Target, an ArsR/SmtB family transcription factor from Anaerolinea: MELNLSSTRDIADLARFLQMIGNPLRLEILFCLLEQPCCVCELSSKLNHRQPCISQHLMRLRQAGLVNAKREGWKKYYFIPSPGVKKYLLCLQENWQGGLFNFLEHEKNA

Starting binder, a 69-residue minibinder: SAHARRVARLLIQYVDENPMPESDADADEDEVERPGGNSPAGRAARRARNRRITLFLILVFVEPLERAQ

The site is mostly helical, with nonpolar target residues such as I11, L14, L18, I21, Y88 and L92 alongside a polar region that includes R26, H49, R50, H57 and R60. The binder lays helices 1 and 4 against the nonpolar part, while its acidic middle section, around helices 2 and 3, faces the polar part. All structures and binding changes here come from computation, and none has been measured at the bench.

The first variant makes L11N and Y14P in helix 1. Binder L11 rests on target I11, L14 and A15, while binder Y14 lies against target A12, A15 and R16 and hydrogen bonds to R16. If these mutations are introduced, binding is predicted to weaken sharply. The variant has no reliable placement on the target. A polar amide on a nonpolar patch and a proline inside a helix could each be responsible.

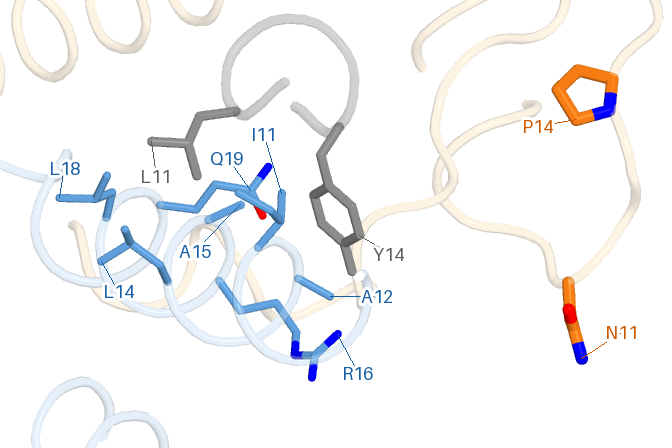
L11N and Y14P laid onto the earlier pose near target I11, L14, A15 and R16, with old side chains gray, new ones orange and target residues blue. These views use one predicted model apiece and draw its polar contacts as dashes; only those that persist from model to model count as bonds in the text.

N50D and L57Y both sit in helix 4, where binder N50 touches target N23 and binder L57 packs against target I21 and L92. In terms of predicted binding, the pair is a large step backward from the running best, still the starting design. The complex again cannot be modelled with confidence. Tyrosine may be too bulky for the leucine's space, though the new charge at 50 could also matter.

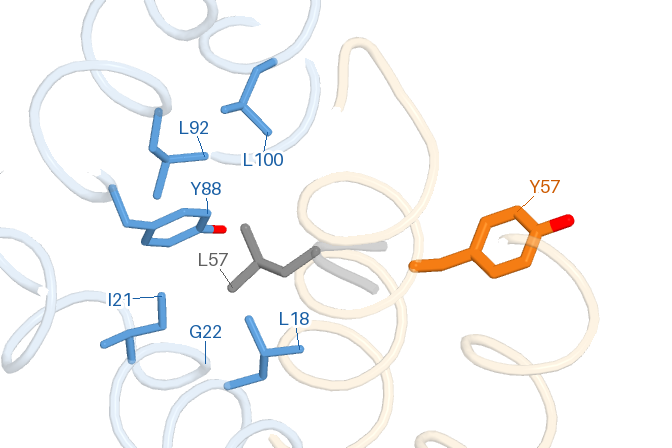
L57Y laid onto the earlier pose, among target L18, I21, Y88 and L92.

Next come D30E and L59E. Binder D30, in helix 3, hydrogen bonds to target H49, and binder L59, in helix 4, has no consistent partner. The binder with these mutations is expected to bind more avidly than the running best, so both are carried forward. E30 only grazes target R50, and E59 stays off the target. Elsewhere, binder R49, I53 and F56 pick up target L104, W96 and L92 respectively, while binder A27 loosens against target H57 and R60. Helix 4 may be seating better, but the mutated residues' own contacts don't explain the gain.

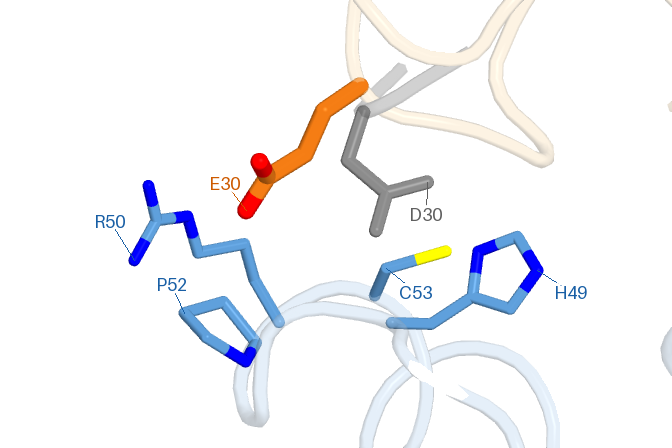
D30E beside target H49, R50, P52 and C53.

R52Q and E63M change helix 4, where binder R52 forms a salt bridge with target E107 and binder E63 brushes target N95. If they are introduced, predicted binding stays about the same, and neither is kept. Q52 loses the bridge and just reaches target F103, while M63 settles against N95. Either the bridge is worth little or the new packing offsets its loss.

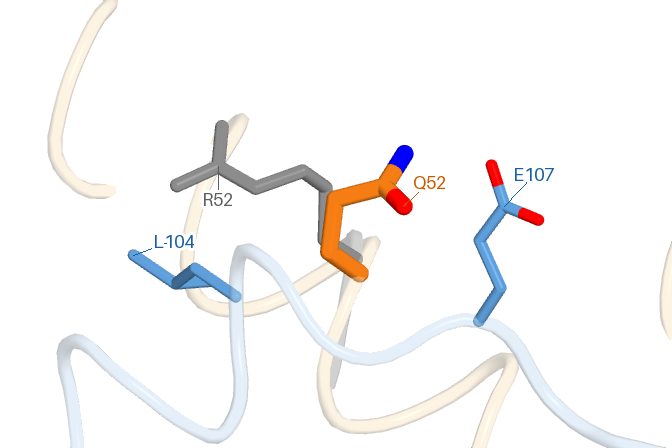
R52Q near target L104 and E107.

Another variant pairs L11Y with F61S. Binder L11 sits on target I11, L14 and A15, and binder F61, in helix 4, contacts target L3, L14 and Y88. In terms of predicted binding, this is a major step backward from the running best. No dependable pose emerges. Both original residues meet target L14, so crowding it from one side while removing a ring from the other plausibly disrupts a shared hydrophobic cluster.

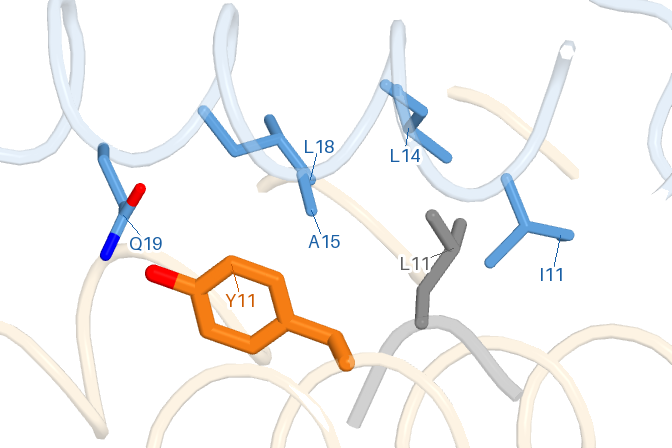
L11Y near target I11, L14, A15 and L18.

Now take D28G and R52M. Binder D28, in the loop between helices 2 and 3, lightly touches target L25, C53 and H57 in the running best, and binder R52 pairs with target E107. The binder with these mutations is predicted to bind far less avidly. G28 keeps only a faint contact with C53. M52 packs against target F103, L104 and E107 without a salt bridge, and binder R49 loses L104. Since the R52Q variant tolerates losing that bridge, a floppier loop from the glycine is a reasonable suspect, although methionine isn't cleared.

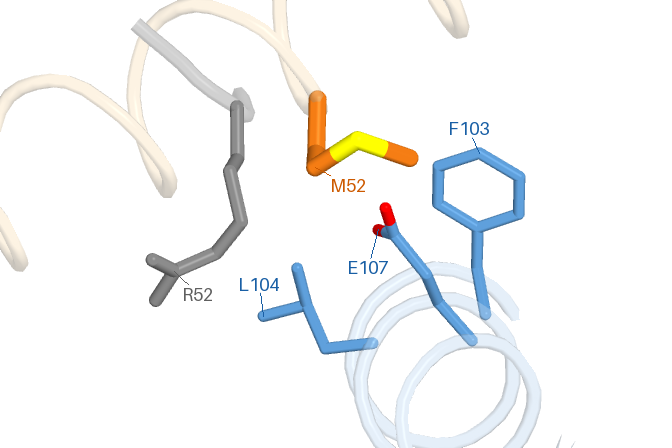
R52M near target F103, L104 and E107, with the old binder laid onto the new pose.

A27L and P64M fall in helices 2 and 4. Binder A27 only skims target Q56 and R60, and binder P64 makes no lasting contact. If both are introduced, binding is predicted to improve, and this becomes the running best. L27 packs against target Q56, H57 and R60, and M64 against target Y88 and C91, although binder I53 loses target W96. Each larger side chain seems to cover surface that was left open, and removing proline may also steady helix 4. The credit can't be divided between them.

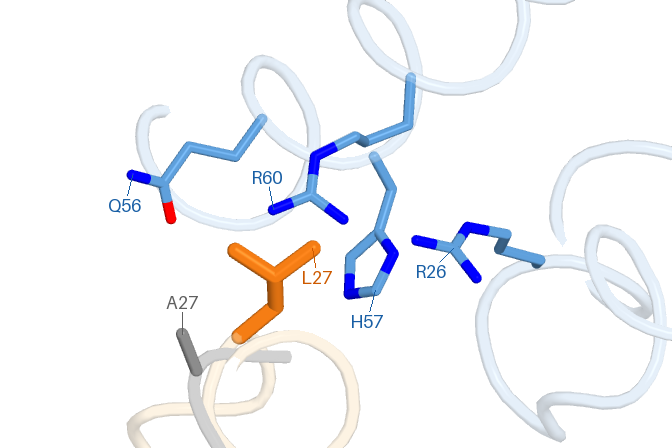
A27L beside target R26, Q56, H57 and R60.

The next pair is M20A and E63D. Binder M20, in the loop after helix 1, leans on target Q19, and binder E63 is at the edge of target N95. In terms of predicted binding, this is neither a gain nor a loss, so the running best stands. A20 still reaches Q19, and D63 falls out of contact. Binder V15 loses target Q19 and binder T54 loses target L18, apparently at little cost. Neither long side chain looks essential.

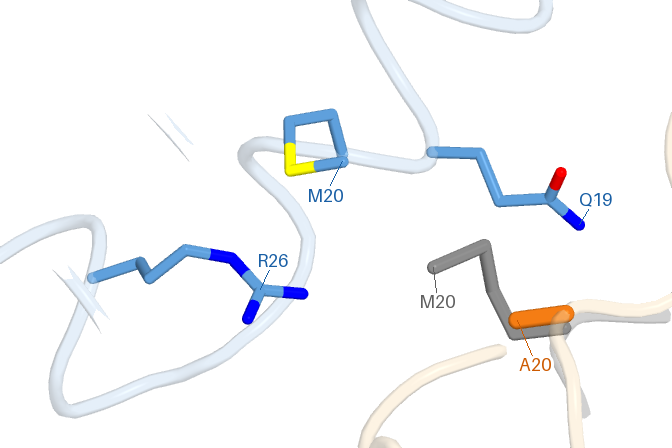
M20A near target Q19, M20 and R26.

N50K and V60N return to helix 4. Binder N50 grazes target G22, N23 and P24, while binder V60 nestles among target Y88, C91, L92 and N95. The binder with these mutations should, by prediction, bind much less avidly than the running best. K50 hydrogen bonds to the backbone of target Q19 and G22 but brings its positive charge close to target R26. N60 keeps L92 and hydrogen bonds to N95, yet gives up Y88 and C91. The salt bridge from binder E33 to target R50 also goes. Repulsion and lost nonpolar packing probably outweigh the new hydrogen bonds.

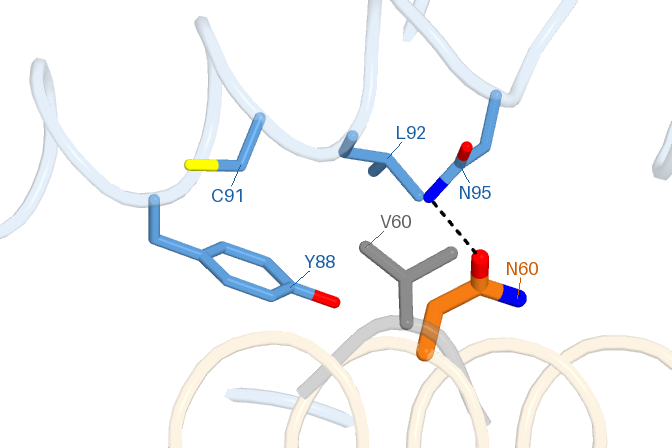
V60N among target Y88, C91, L92 and N95.

L11W and L55W introduce tryptophans at binder L11, which lies on target I11, L14 and A15, and binder L55, a helix 4 residue with no regular target contact. If they are introduced, binding is expected to weaken. W11 touches target L5, I11 and L14 but not A15, and W55 remains unengaged. Binder L10 and Y14 lose their packing on target I11 and R16, though some contacts form elsewhere, including binder I58 with target L18. The big ring at 11 may be nudging helix 1 out of place.

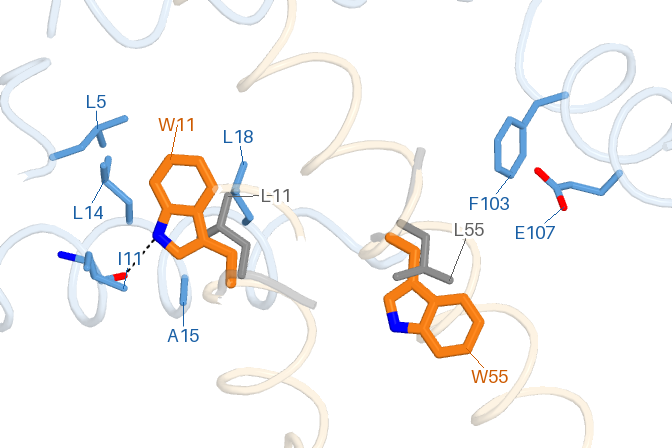
L11W and L55W, with target L5, I11, L14, A15, L18, F103 and E107.

With E59V and L65I, the residues replaced are binder E59, which stays clear of the target, and binder L65, which brushes target L5 late in helix 4. In terms of predicted binding, the variant is level with the running best and is not adopted. V59 finds no partner, and I65 makes the same light contact. Both positions seem peripheral, and glutamate at 59 doesn't appear to be needed.

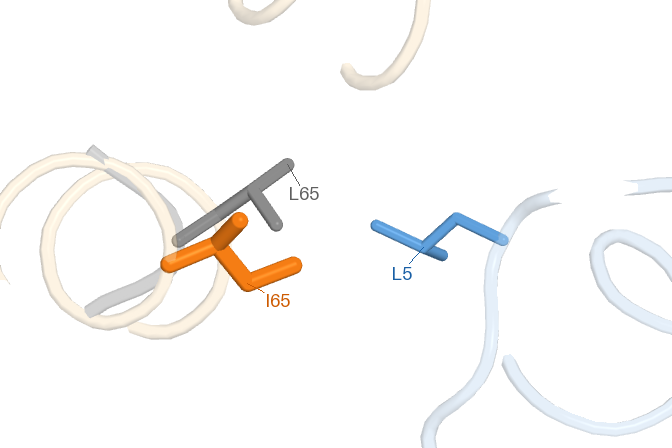
L65I near target L5.

Consider E30D with L57P. In the running best, binder E30 packs and hydrogen bonds with target H49 and R50 and forms a salt bridge to R50. Binder L57 contacts target L18, I21 and L92, with a backbone hydrogen bond to target Y88. The binder with these mutations is predicted to bind far less avidly. D30 retains only a trace of contact with H49, P57 loses L18, and binder E33 loses its bridge to R50. A proline distorting helix 4 is a likely cause, but this pair alone can't establish that.

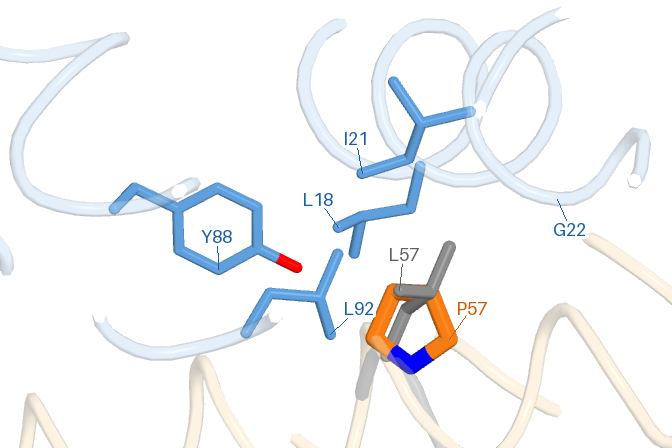
L57P among target L18, I21, G22, Y88 and L92.

E29D and R51D alter binder E29, which makes a salt bridge from helix 3 to target R50, and binder R51, which has no stable contact from helix 4. If they are introduced, modelled binding stays about the same, and the running best is unchanged. D29 trades the bridge for packing on target C53, and D51 stays out of the interface. The bridge may be redundant, since binder E30 and E33 also pair with R50 in the running best.

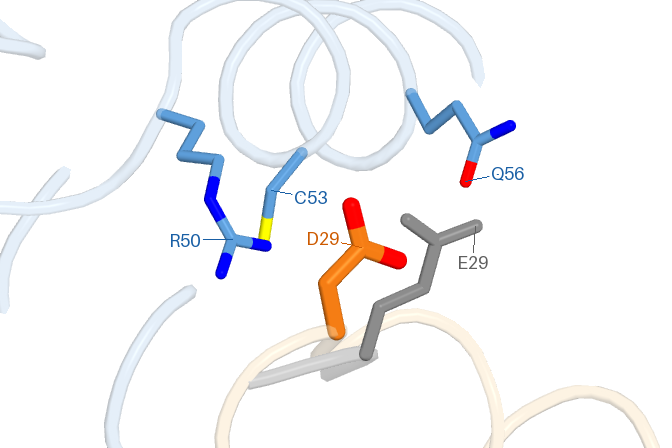
E29D near target R50, C53 and Q56.

Then there is L11K with F56I. Binder L11 covers target I11, L14 and A15, and binder F56, in helix 4, packs against target L92, N95, W96 and F103. In terms of predicted binding, this is a long step backward from the running best. K11 hardly reaches I11, I56 keeps only W96, and binder Y14 loses both its packing and its hydrogen bond with target R16. A charge on the nonpolar patch and a smaller side chain at 56 probably loosen both helices.

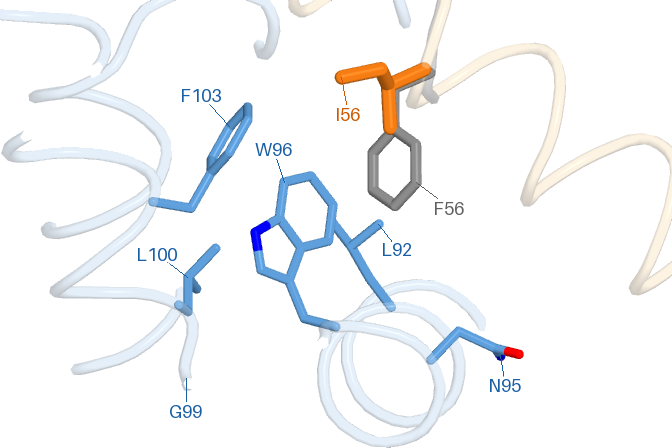
F56I near target L92, N95, W96 and F103.

E30D is next paired with E59Y. Binder E30 engages target H49 and R50, while binder E59 has no steady partner. The binder with these mutations is expected to bind about as avidly as the running best, and neither is retained. D30 preserves the hydrogen bonds and the salt bridge, and Y59 adds no contact. The shorter acid seems adequate here, which points toward L57P as the trouble in the earlier E30D variant.

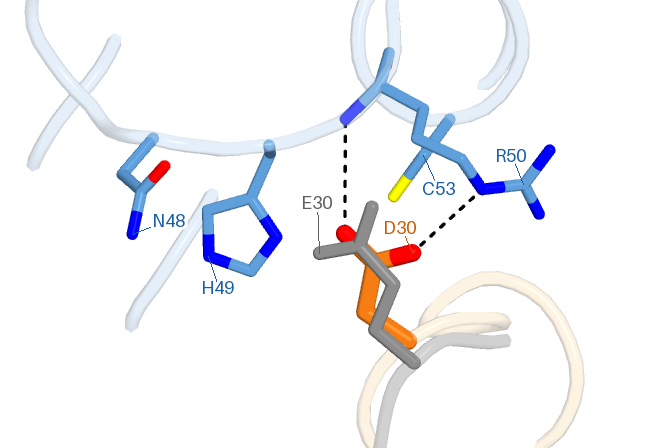
E30D beside target N48, H49, R50 and C53.

Another variant combines V15I with E30D. Binder V15, in helix 1, rests on target Q19, and binder E30 holds target H49 and R50. If these are introduced, predicted binding is essentially unchanged, so the running best stays. I15 still packs on Q19. D30 keeps H49 but lets go of R50, and binder L27 gains a backbone hydrogen bond to target H57. The link from position 30 to R50 therefore looks dispensable.

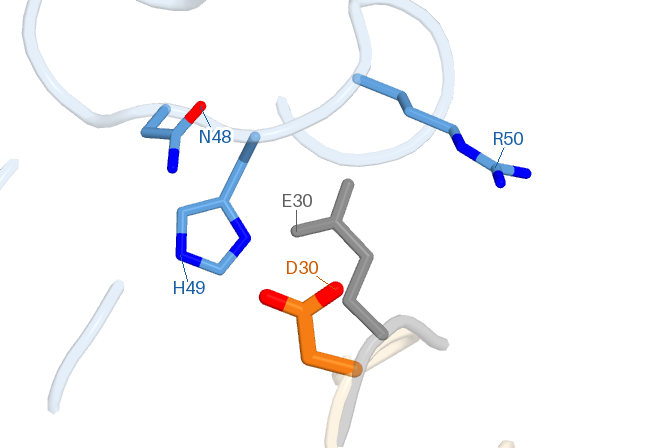
E30D with target N48, H49 and R50.

E29Q and F56Y replace binder E29, salt-bridged to target R50, and binder F56, which sits against target L92, N95, W96 and F103. In terms of predicted binding, the pair is an improvement over the running best, and both are kept. Q29 has no persistent contact. Y56 loses F103 but keeps L92 and W96 and hydrogen bonds to the backbone of N95. An aromatic ring with an added polar anchor is an attractive explanation, although a contribution from removing the charge at 29 can't be excluded.

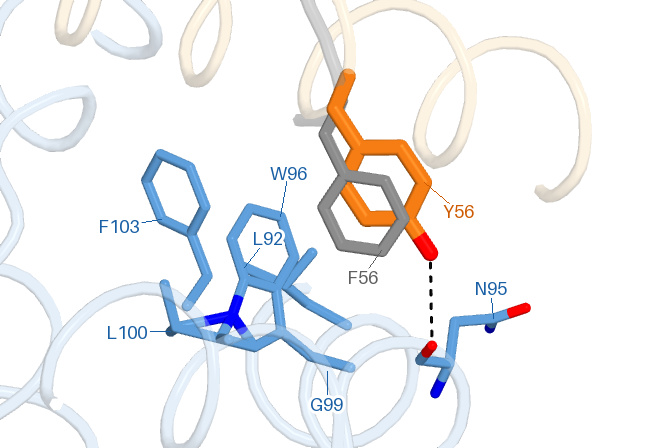
F56Y near target L92, N95, W96 and F103.

That variant is the overall best. It carries A27L, E29Q, D30E, F56Y, L59E and P64M, has a confidently modelled interface, and is predicted to bind far better than the starting design.

Its sequence is: SAHARRVARLLIQYVDENPMPESDADLDQEEVERPGGNSPAGRAARRARNRRITLYLIEVFVEMLERAQ

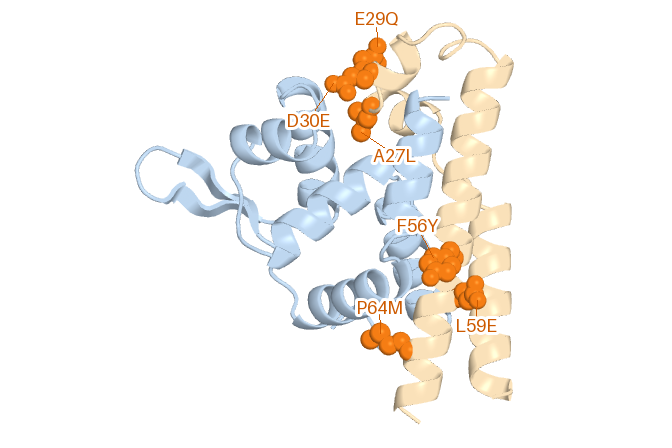
The whole final complex, with the target pale blue, the binder pale orange and the side chains that differ from the start as orange spheres.

For this target, the predictions favor well-fitted nonpolar packing from helices 1 and 4, with the caveat that every mutation was tested in a pair. They favor leucine at binder 11 against target I11, L14 and A15, since all the variants with polar, charged or larger residues there fare worse. Beside it, the best design keeps binder Y14 on target R16. Along helix 4, they favor tyrosine at 56 by target L92, N95 and W96, leucine at 57 against target L18, I21 and L92, and valine, phenylalanine and methionine at 60, 61 and 64 around target Y88 and C91.

On the polar side, the favored binder has leucine at 27 against target Q56, H57 and R60, with acids facing the basic residues: D24 toward target R26 and R60, D28 toward target H57, and aspartate or glutamate at 30 toward target H49, with E33 at target R50. The salt bridges from binder 29 and 52 appear optional, and positions 15, 20, 51, 59, 63 and 65 tolerate the changes tried. The predictions argue against proline at binder 14 or 57, tyrosine at 57, glycine at 28, a charge of either sign at 50, and smaller or polar replacements that give up packing at 56, 60 or 61.